Mutating a minibinder against bacterial holo-[acyl-carrier-protein] synthase

Our target is holo-[acyl-carrier-protein] synthase: MIGIDIVNNKRIERAINKYKSKFLEKIYTKSEIEYCLSKKSYIECLSARFAAKEACIKAIYQHCFIKLKMKQIEIIGKKDEGVTVKIYSKDLDLSSLEIMVSISHEKDCSVAIALITKNN

We start from this 79-residue minibinder: GDEIVEKAEEKLKKAKNIEEIKEAVEEALKLTVDPDDALFVYVIVMDVFADFDDDDDDEVYEYVRDKMEKYIGIDDDEQ

This is the structural model for those sequences.
């Protein structure tokens, strides 16, 4: 199953500016917040992760009908070094699935694709 | 601002069935004028929806995503 999502970086920025920690803490893990806020390009970092989480949510729901919250999906790593996904769920059997995510972004947009395959 | 988002969250958390979720989503959308409020409301709706374990989850999931998708993508840009 494949999920794809595209996100407007400015819309993410405005929501962060308006709602601050209320917005961030609803969407991102503490580790994701600390990592992204340490960067000058923190809006792109957070927007790419938003898109990645959305792509994962779509792909997982289509694959096994399990609904995930954005905070249950943690995007780890850098764009150029590859990203990995960690999922915190009691309902999803991760041992039978392989989840791959790729992200890209520019000044205005961030895009992500999630690919889910079964082992065997 | 904050009051709109907090009221939407409270109503969504009280929802007991698919019809109440749909009603809460529609009410939240009517209250949001700023697209940036709608983005946060979308996040809250999806968060509450993830906790809902109902027989007809597919219909509700498609309804919520269809209704809210215009607020999270680039389609909402003014001409």
């Amino acid at each position: 199953m494949i999920g794809i999502d595209i996100v407007n970086n400015k819309r993410i920025e405005r929501a962060i500016n308006k709602y601050k920690s209320k917005f961030l803490e609803k969407i991102y893990t503490k580790s994701e917040i600390e990592y992204c806020l340490s960067k000058k390009s923190y809006i792109e970092c957070l927007s790419a992760r938003f898109a990645a989480k959305e792509a994962c949510i779509k792909a997982i729901y289509q694959h096994c009908f399990i609904k995930l919250k954005m905070k249950q999906i943690e995007i780890i790593g850098k764009k150029d070094e590859g990203v990995t996904v960690k999922i915190y769920s009691k309902d999803l059997d991760l041992s039978s699935l392989e989840i791959m995510v790729s992200i890209s972004h520019e000044k205005d947009c961030s895009v992500a694709i999630a690919l889910i395959t079964k082992n065997n | 601002g904050d009051e709109i988002v907090e009221k939407a969250e409270e109503k969504l958390k009280k929802a007991k069935n698919i019809e109440e979720i749909k009603e809460a989503v529609e009410e939240a959308l009517k209250l949001t004028v700023d697209p940036d409020d709608a983005l946060f409301v979308y996040v809250i709706v999806m968060d509450v929806f993830a906790d809902f374990d109902d027989d007809d989850d597919d219909e509700v999931y498609e309804y919520v995503r269809d209704k809210m998708e215009k607020y999270i993508g680039i389609d909402d840009d003014e001409q």

Consider the site. Target I12, Y19, F23, I27 and F50 form a hydrophobic patch bordered by lysines and arginines, with acidic E54 nearby. The binder lays helix 3 across it, with helices 1 and 4 adding contacts. Every structure and outcome here is predicted by a model, and none has been tested experimentally. We compare each mutant with the parent sequence, the best design so far.

1. We begin with F40M in helix 3, where phenylalanine rests against target Y19, K22, F23 and K26. Predicted binding is essentially unchanged, so the parent sequence stays. Methionine reaches all of these but K26, suggesting that the ring is dispensable.

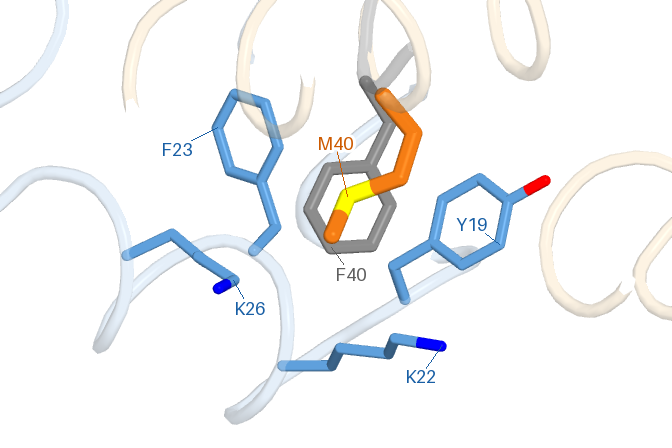
F40M with target Y19, K22, F23 and K26 (old side chain gray, new orange, target blue). Throughout, dashed lines are the polar contacts of just the one model drawn; the text counts only contacts that most of the models share.

2. Y42P replaces a helix 3 tyrosine that hydrogen-bonds to target E54. The mutant is far less likely to bind, by the model, and cannot be placed reliably. Proline cannot make that bond and probably disrupts the helix too.

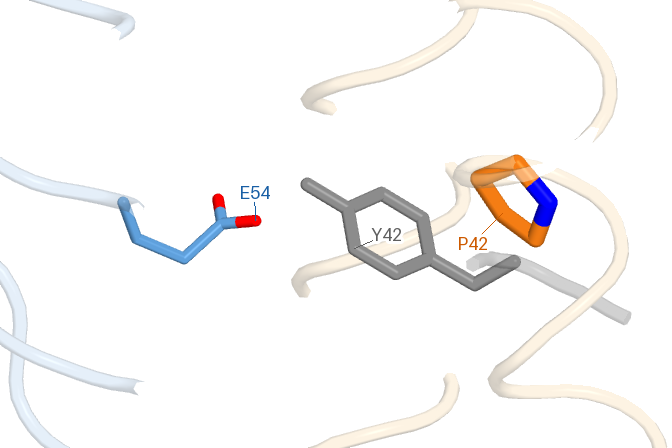
Y42P, overlaid on the parent's pose, beside target E54.

3. In E9L/Y61E, we change a helix 1 glutamate paired with target K26 and a helix 4 tyrosine touching the target's own Y61. Predicted binding is reduced, and the pose becomes uncertain. Losing either the salt bridge or the aromatic contact could be responsible.

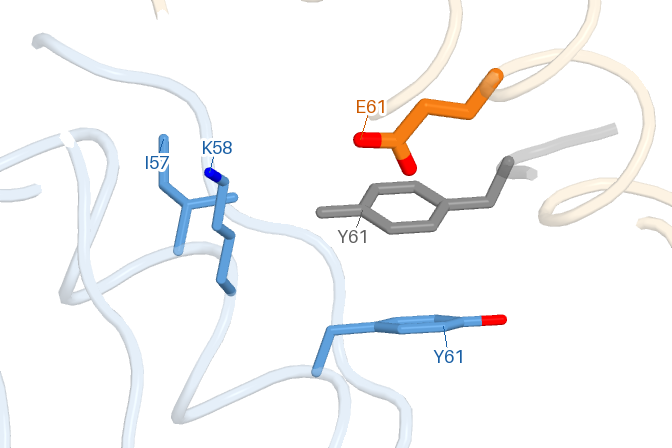
Binder Y61E near target I57, K58 and Y61.

4. Now take D58R/D76W. In helix 4, D58 hydrogen-bonds to target Y61 and touches F65, while loop residue D76 has no lasting partner. This mutant outperforms in silico and becomes the parent sequence. Arginine keeps the F65 contact, tryptophan grazes target R11, and binder L39 reaches target F50. Better packing may contribute, but we cannot separate the mutations.

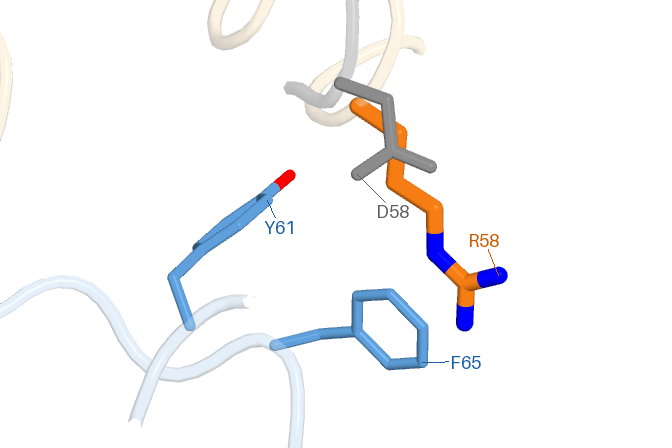
D58R beside target Y61 and F65.

5. L39W/F49A/F52W changes the helix 3 leucine nestled among target R11, I12, F23 and F50, plus two phenylalanines with backbone hydrogen bonds to target K67. The combination is predicted to be harmful. Both tryptophans preserve the old contacts, but alanine only brushes K67. That loss, or crowding at position 39, may be the cost.

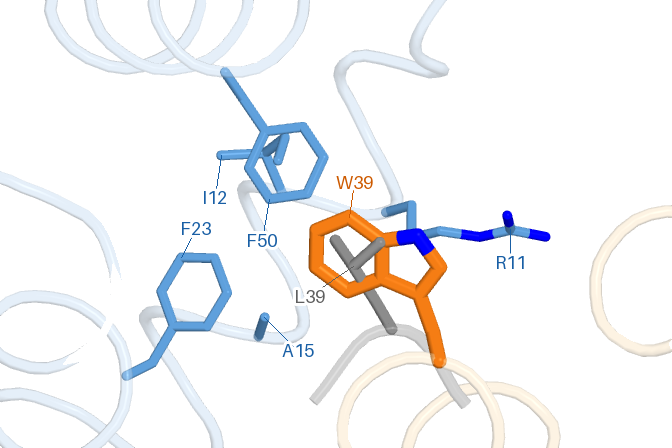
L39W among target R11, I12, A15, F23 and F50.

6. Next is D47Q/E69V. D47 in helix 3 forms a salt bridge with target K26, as E69 in helix 4 does with target K58. The mutant underperforms in silico. Glutamine bonds to the K26 backbone instead, and valine finds no regular partner, so the missing charge pairs are a plausible cause.

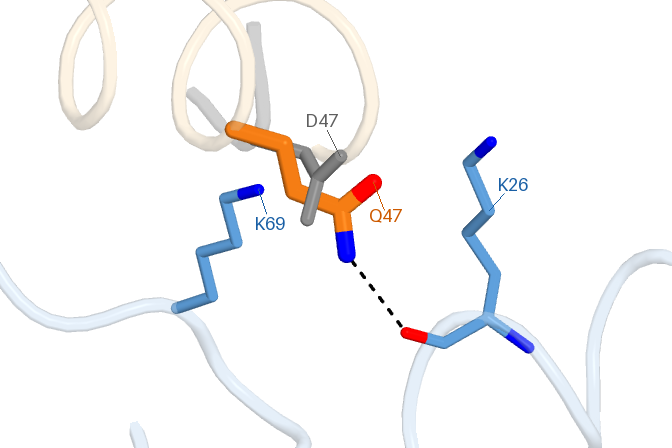
D47Q with target K26 and K69.

7. E6L/F40E/W76V alters a salt bridge to target K22, the ring lying on target Y19 and F23, and a glancing contact with target R11. Predicted binding is sharply reduced, with no dependable pose. A charge pushed into the hydrophobic patch is a likely culprit, though it is not tested alone.

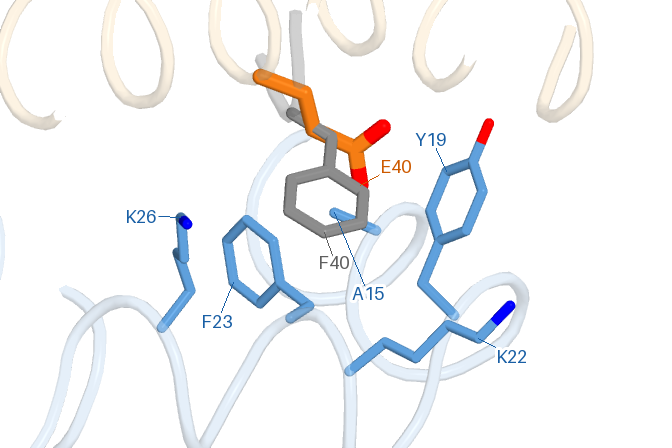
F40E, overlaid on the parent's pose, near target Y19, K22, F23 and K26.

8. With F40M/Y61L/E69R, we revisit that ring, along with the tyrosine against target Y61 and K67 and the glutamate paired with target K58. By the model, this mutant is less likely to bind. Methionine keeps its predecessor's contacts, but leucine scarcely reaches target Y61 and arginine holds on to nothing. Since F40M alone appears harmless, suspicion falls on helix 4.

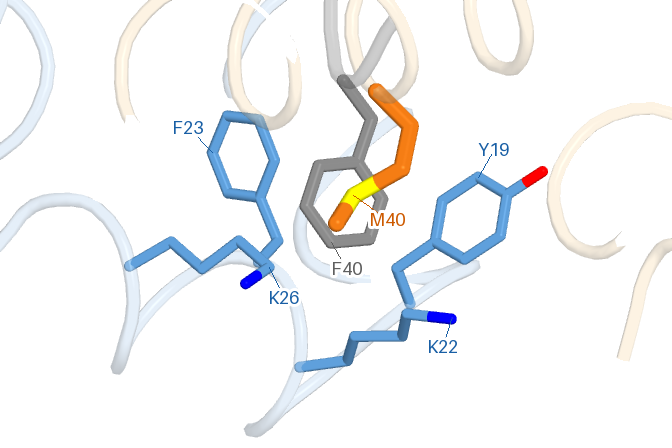
F40M against target Y19, K22, F23 and K26.

9. D51P/Y61R replaces the helix 3 aspartate paired with target K69 and, again, the tyrosine against target Y61 and K67. It underperforms badly in silico, leaving the binder's position unresolved. Proline may distort the helix end, and nearby target lysines may repel arginine.

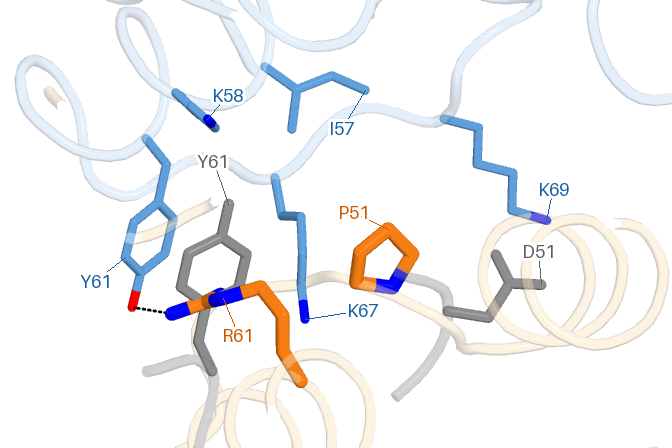
Binder D51P/Y61R with target K58, Y61, K67 and K69.

10. F40M/R58P/V60T combines the substitution over the hydrophobic patch with changes in helix 4, where R58 touches target F65 and V60 has no consistent partner. Predicted binding is improved, and we adopt this parent sequence. Proline still touches F65 and threonine stays off the target, while binder D54 gains a salt bridge to target K67. Proline may suit the start of a helix, but no mutation can take sole credit.

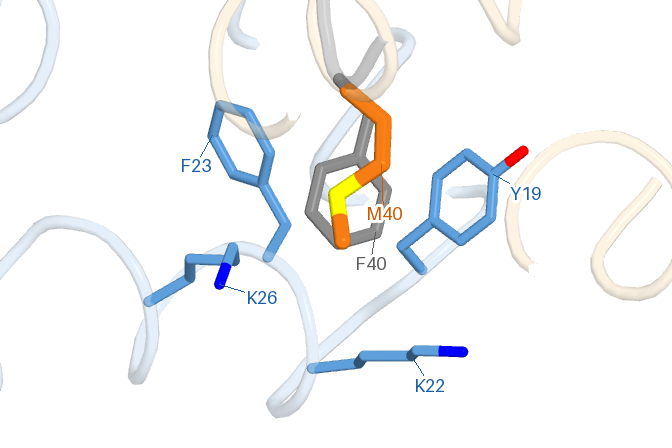
F40M beside target Y19, K22, F23 and K26.

11. L39F/M46E/D47N lies wholly in helix 3. L39 sits in the hydrophobic patch, M46 makes no persistent contact, and D47 pairs with target K26. Together, the mutations are predicted to be harmful. Phenylalanine keeps leucine's neighbors, glutamate approaches acidic target E54, and asparagine trades the salt bridge for a backbone hydrogen bond. Added bulk or altered charge could be at fault.

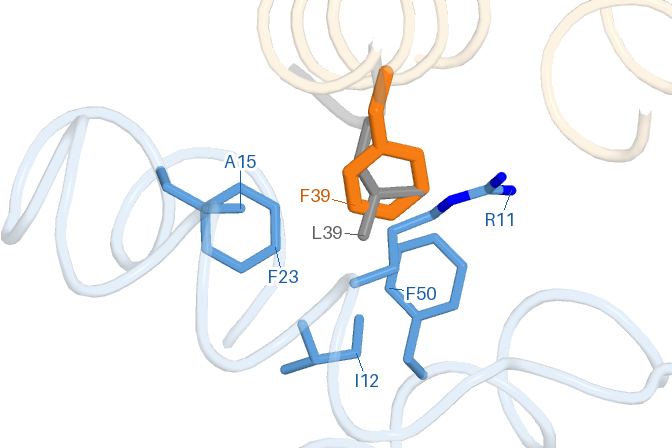
L39F among target R11, I12, A15, F23 and F50.

12. L39G/Y61F/E69K changes that same leucine, the tyrosine against target Y61 and K67, and the partner of target K58. The model finds it much less likely to bind and offers no trustworthy pose. Glycine presumably leaves a cavity, while lysine would turn attraction into repulsion.

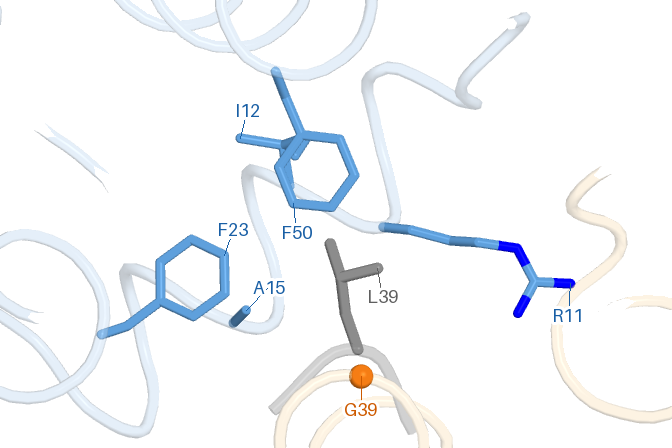
L39G, overlaid on the parent's pose, near target R11, I12, F23 and F50.

13. What about M46E alone, replacing the methionine that lacks a regular target partner? It is predicted to be helpful and joins the parent sequence. Glutamate sits near the like charge of target E54, so its own contacts do not explain the gain. Binder D47 adds a salt bridge to target K69, perhaps an indirect benefit. Mutant 11's setback now points toward L39F or D47N.

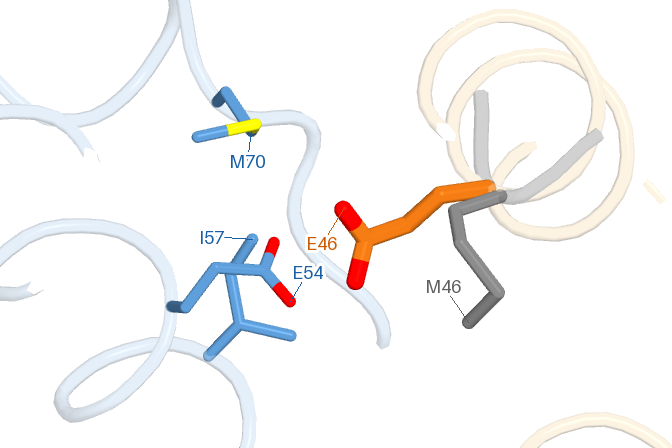
M46E with target E54, I57 and M70.

14. In I4L/D47N, the original helix 1 isoleucine skims target Y19, and the aspartate pairs with target K26 and K69. Predicted binding is about the same, and we keep the parent sequence. Leucine loses touch, while asparagine hydrogen-bonds to the backbones of target K26 and M70, possibly compensating for the lost salt bridges.

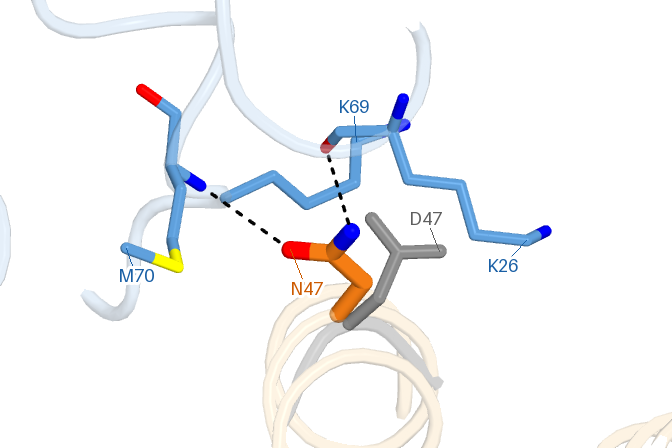
D47N with target K26, K69 and M70.

15. L39F/I44Y/D54G alters the leucine in the patch, a helix 3 isoleucine against target K26, and the loop aspartate paired with target K67. The mutant greatly underperforms in silico. Both rings retain the old contacts, but glycine loses the salt bridge, and binder Y42 stops packing against target F50 and E54. The larger side chains may shift helix 3.

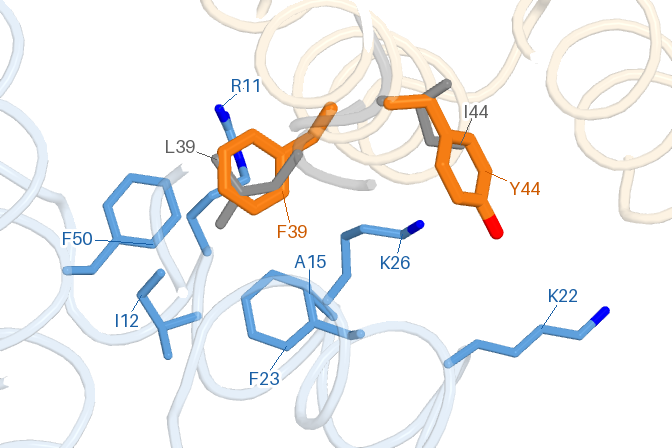
L39F/I44Y near target R11, I12, F23, K26 and F50.

16. Next comes P35Q/D36Y/R65Y. In the loop before helix 3, P35 brushes target R14 and D36 pairs with it, while R65 in helix 4 pairs with target E54. Predicted binding is greatly reduced, and no convincing pose emerges. Lost salt bridges and a looser loop could both contribute.

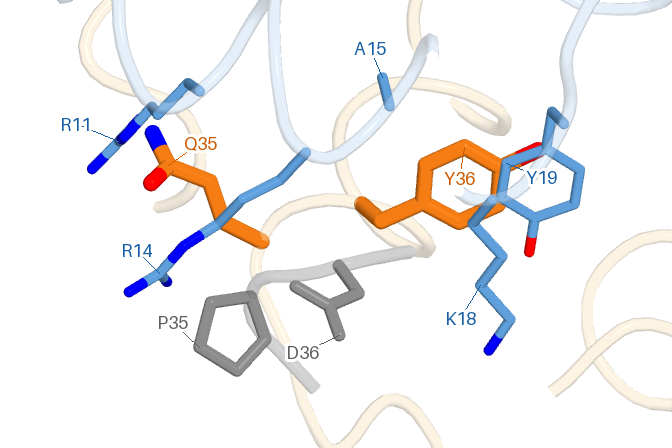
P35Q/D36Y, overlaid on the parent's pose, near target R11, R14 and K18.

17. L39F/I44L changes the residues against the hydrophobic patch and target K26, keeping both nonpolar. The pair is predicted to be very harmful. Phenylalanine adds target A15 to its neighbors, but leucine hardly reaches K26, and binder Y42 and V43 lose target F50. The ring may wedge the helix away, although I44L could share the blame.

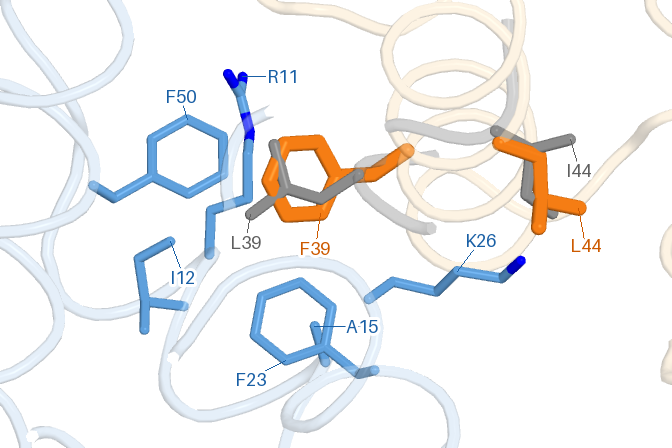
L39F/I44L with target I12, A15, F23, K26 and F50.

Our best design is therefore mutant 13: GDEIVEKAEEKLKKAKNIEEIKEAVEEALKLTVDPDDALMVYVIVEDVFADFDDDDDPETYEYVRDKMEKYIGIDWDEQ

It carries F40M/M46E/D58P/V60T/D76W relative to the start, which it far outperforms in silico, and its interface is predicted with confidence.

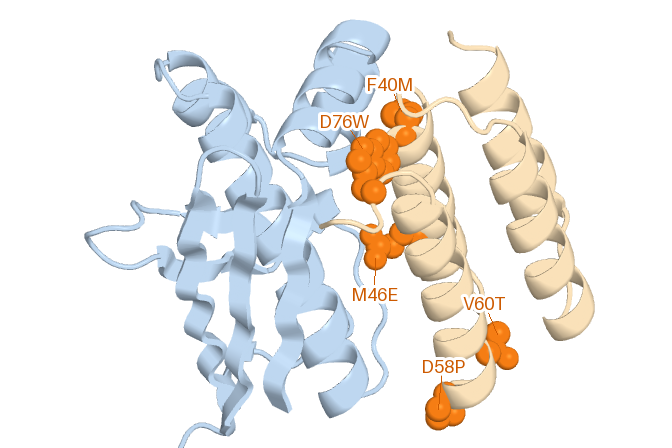
The final complex, with the target pale blue, the binder pale orange and side chains that differ from the start as orange spheres.

So what does this target want? The predictions favor an intact helix 3 with medium-sized hydrophobic side chains at binder L39, M40, V43 and I44, though phenylalanine also serves at 40. They favor tyrosines at binder 42 and 61, facing target E54 and Y61. Around this core, binder E9, D36, D37, D51, D54 and E69 meet the target's basic residues, and binder R65 meets target E54. Glutamate is preferred to methionine at binder 46, and asparagine can be tolerated at 47.

The predictions argue against proline within helix 3. With less certainty, because these mutations come in combinations, they also discourage glycine or an aromatic ring at binder 39, an acid at 40, replacing the tyrosine at 61, and giving up the acid at 69.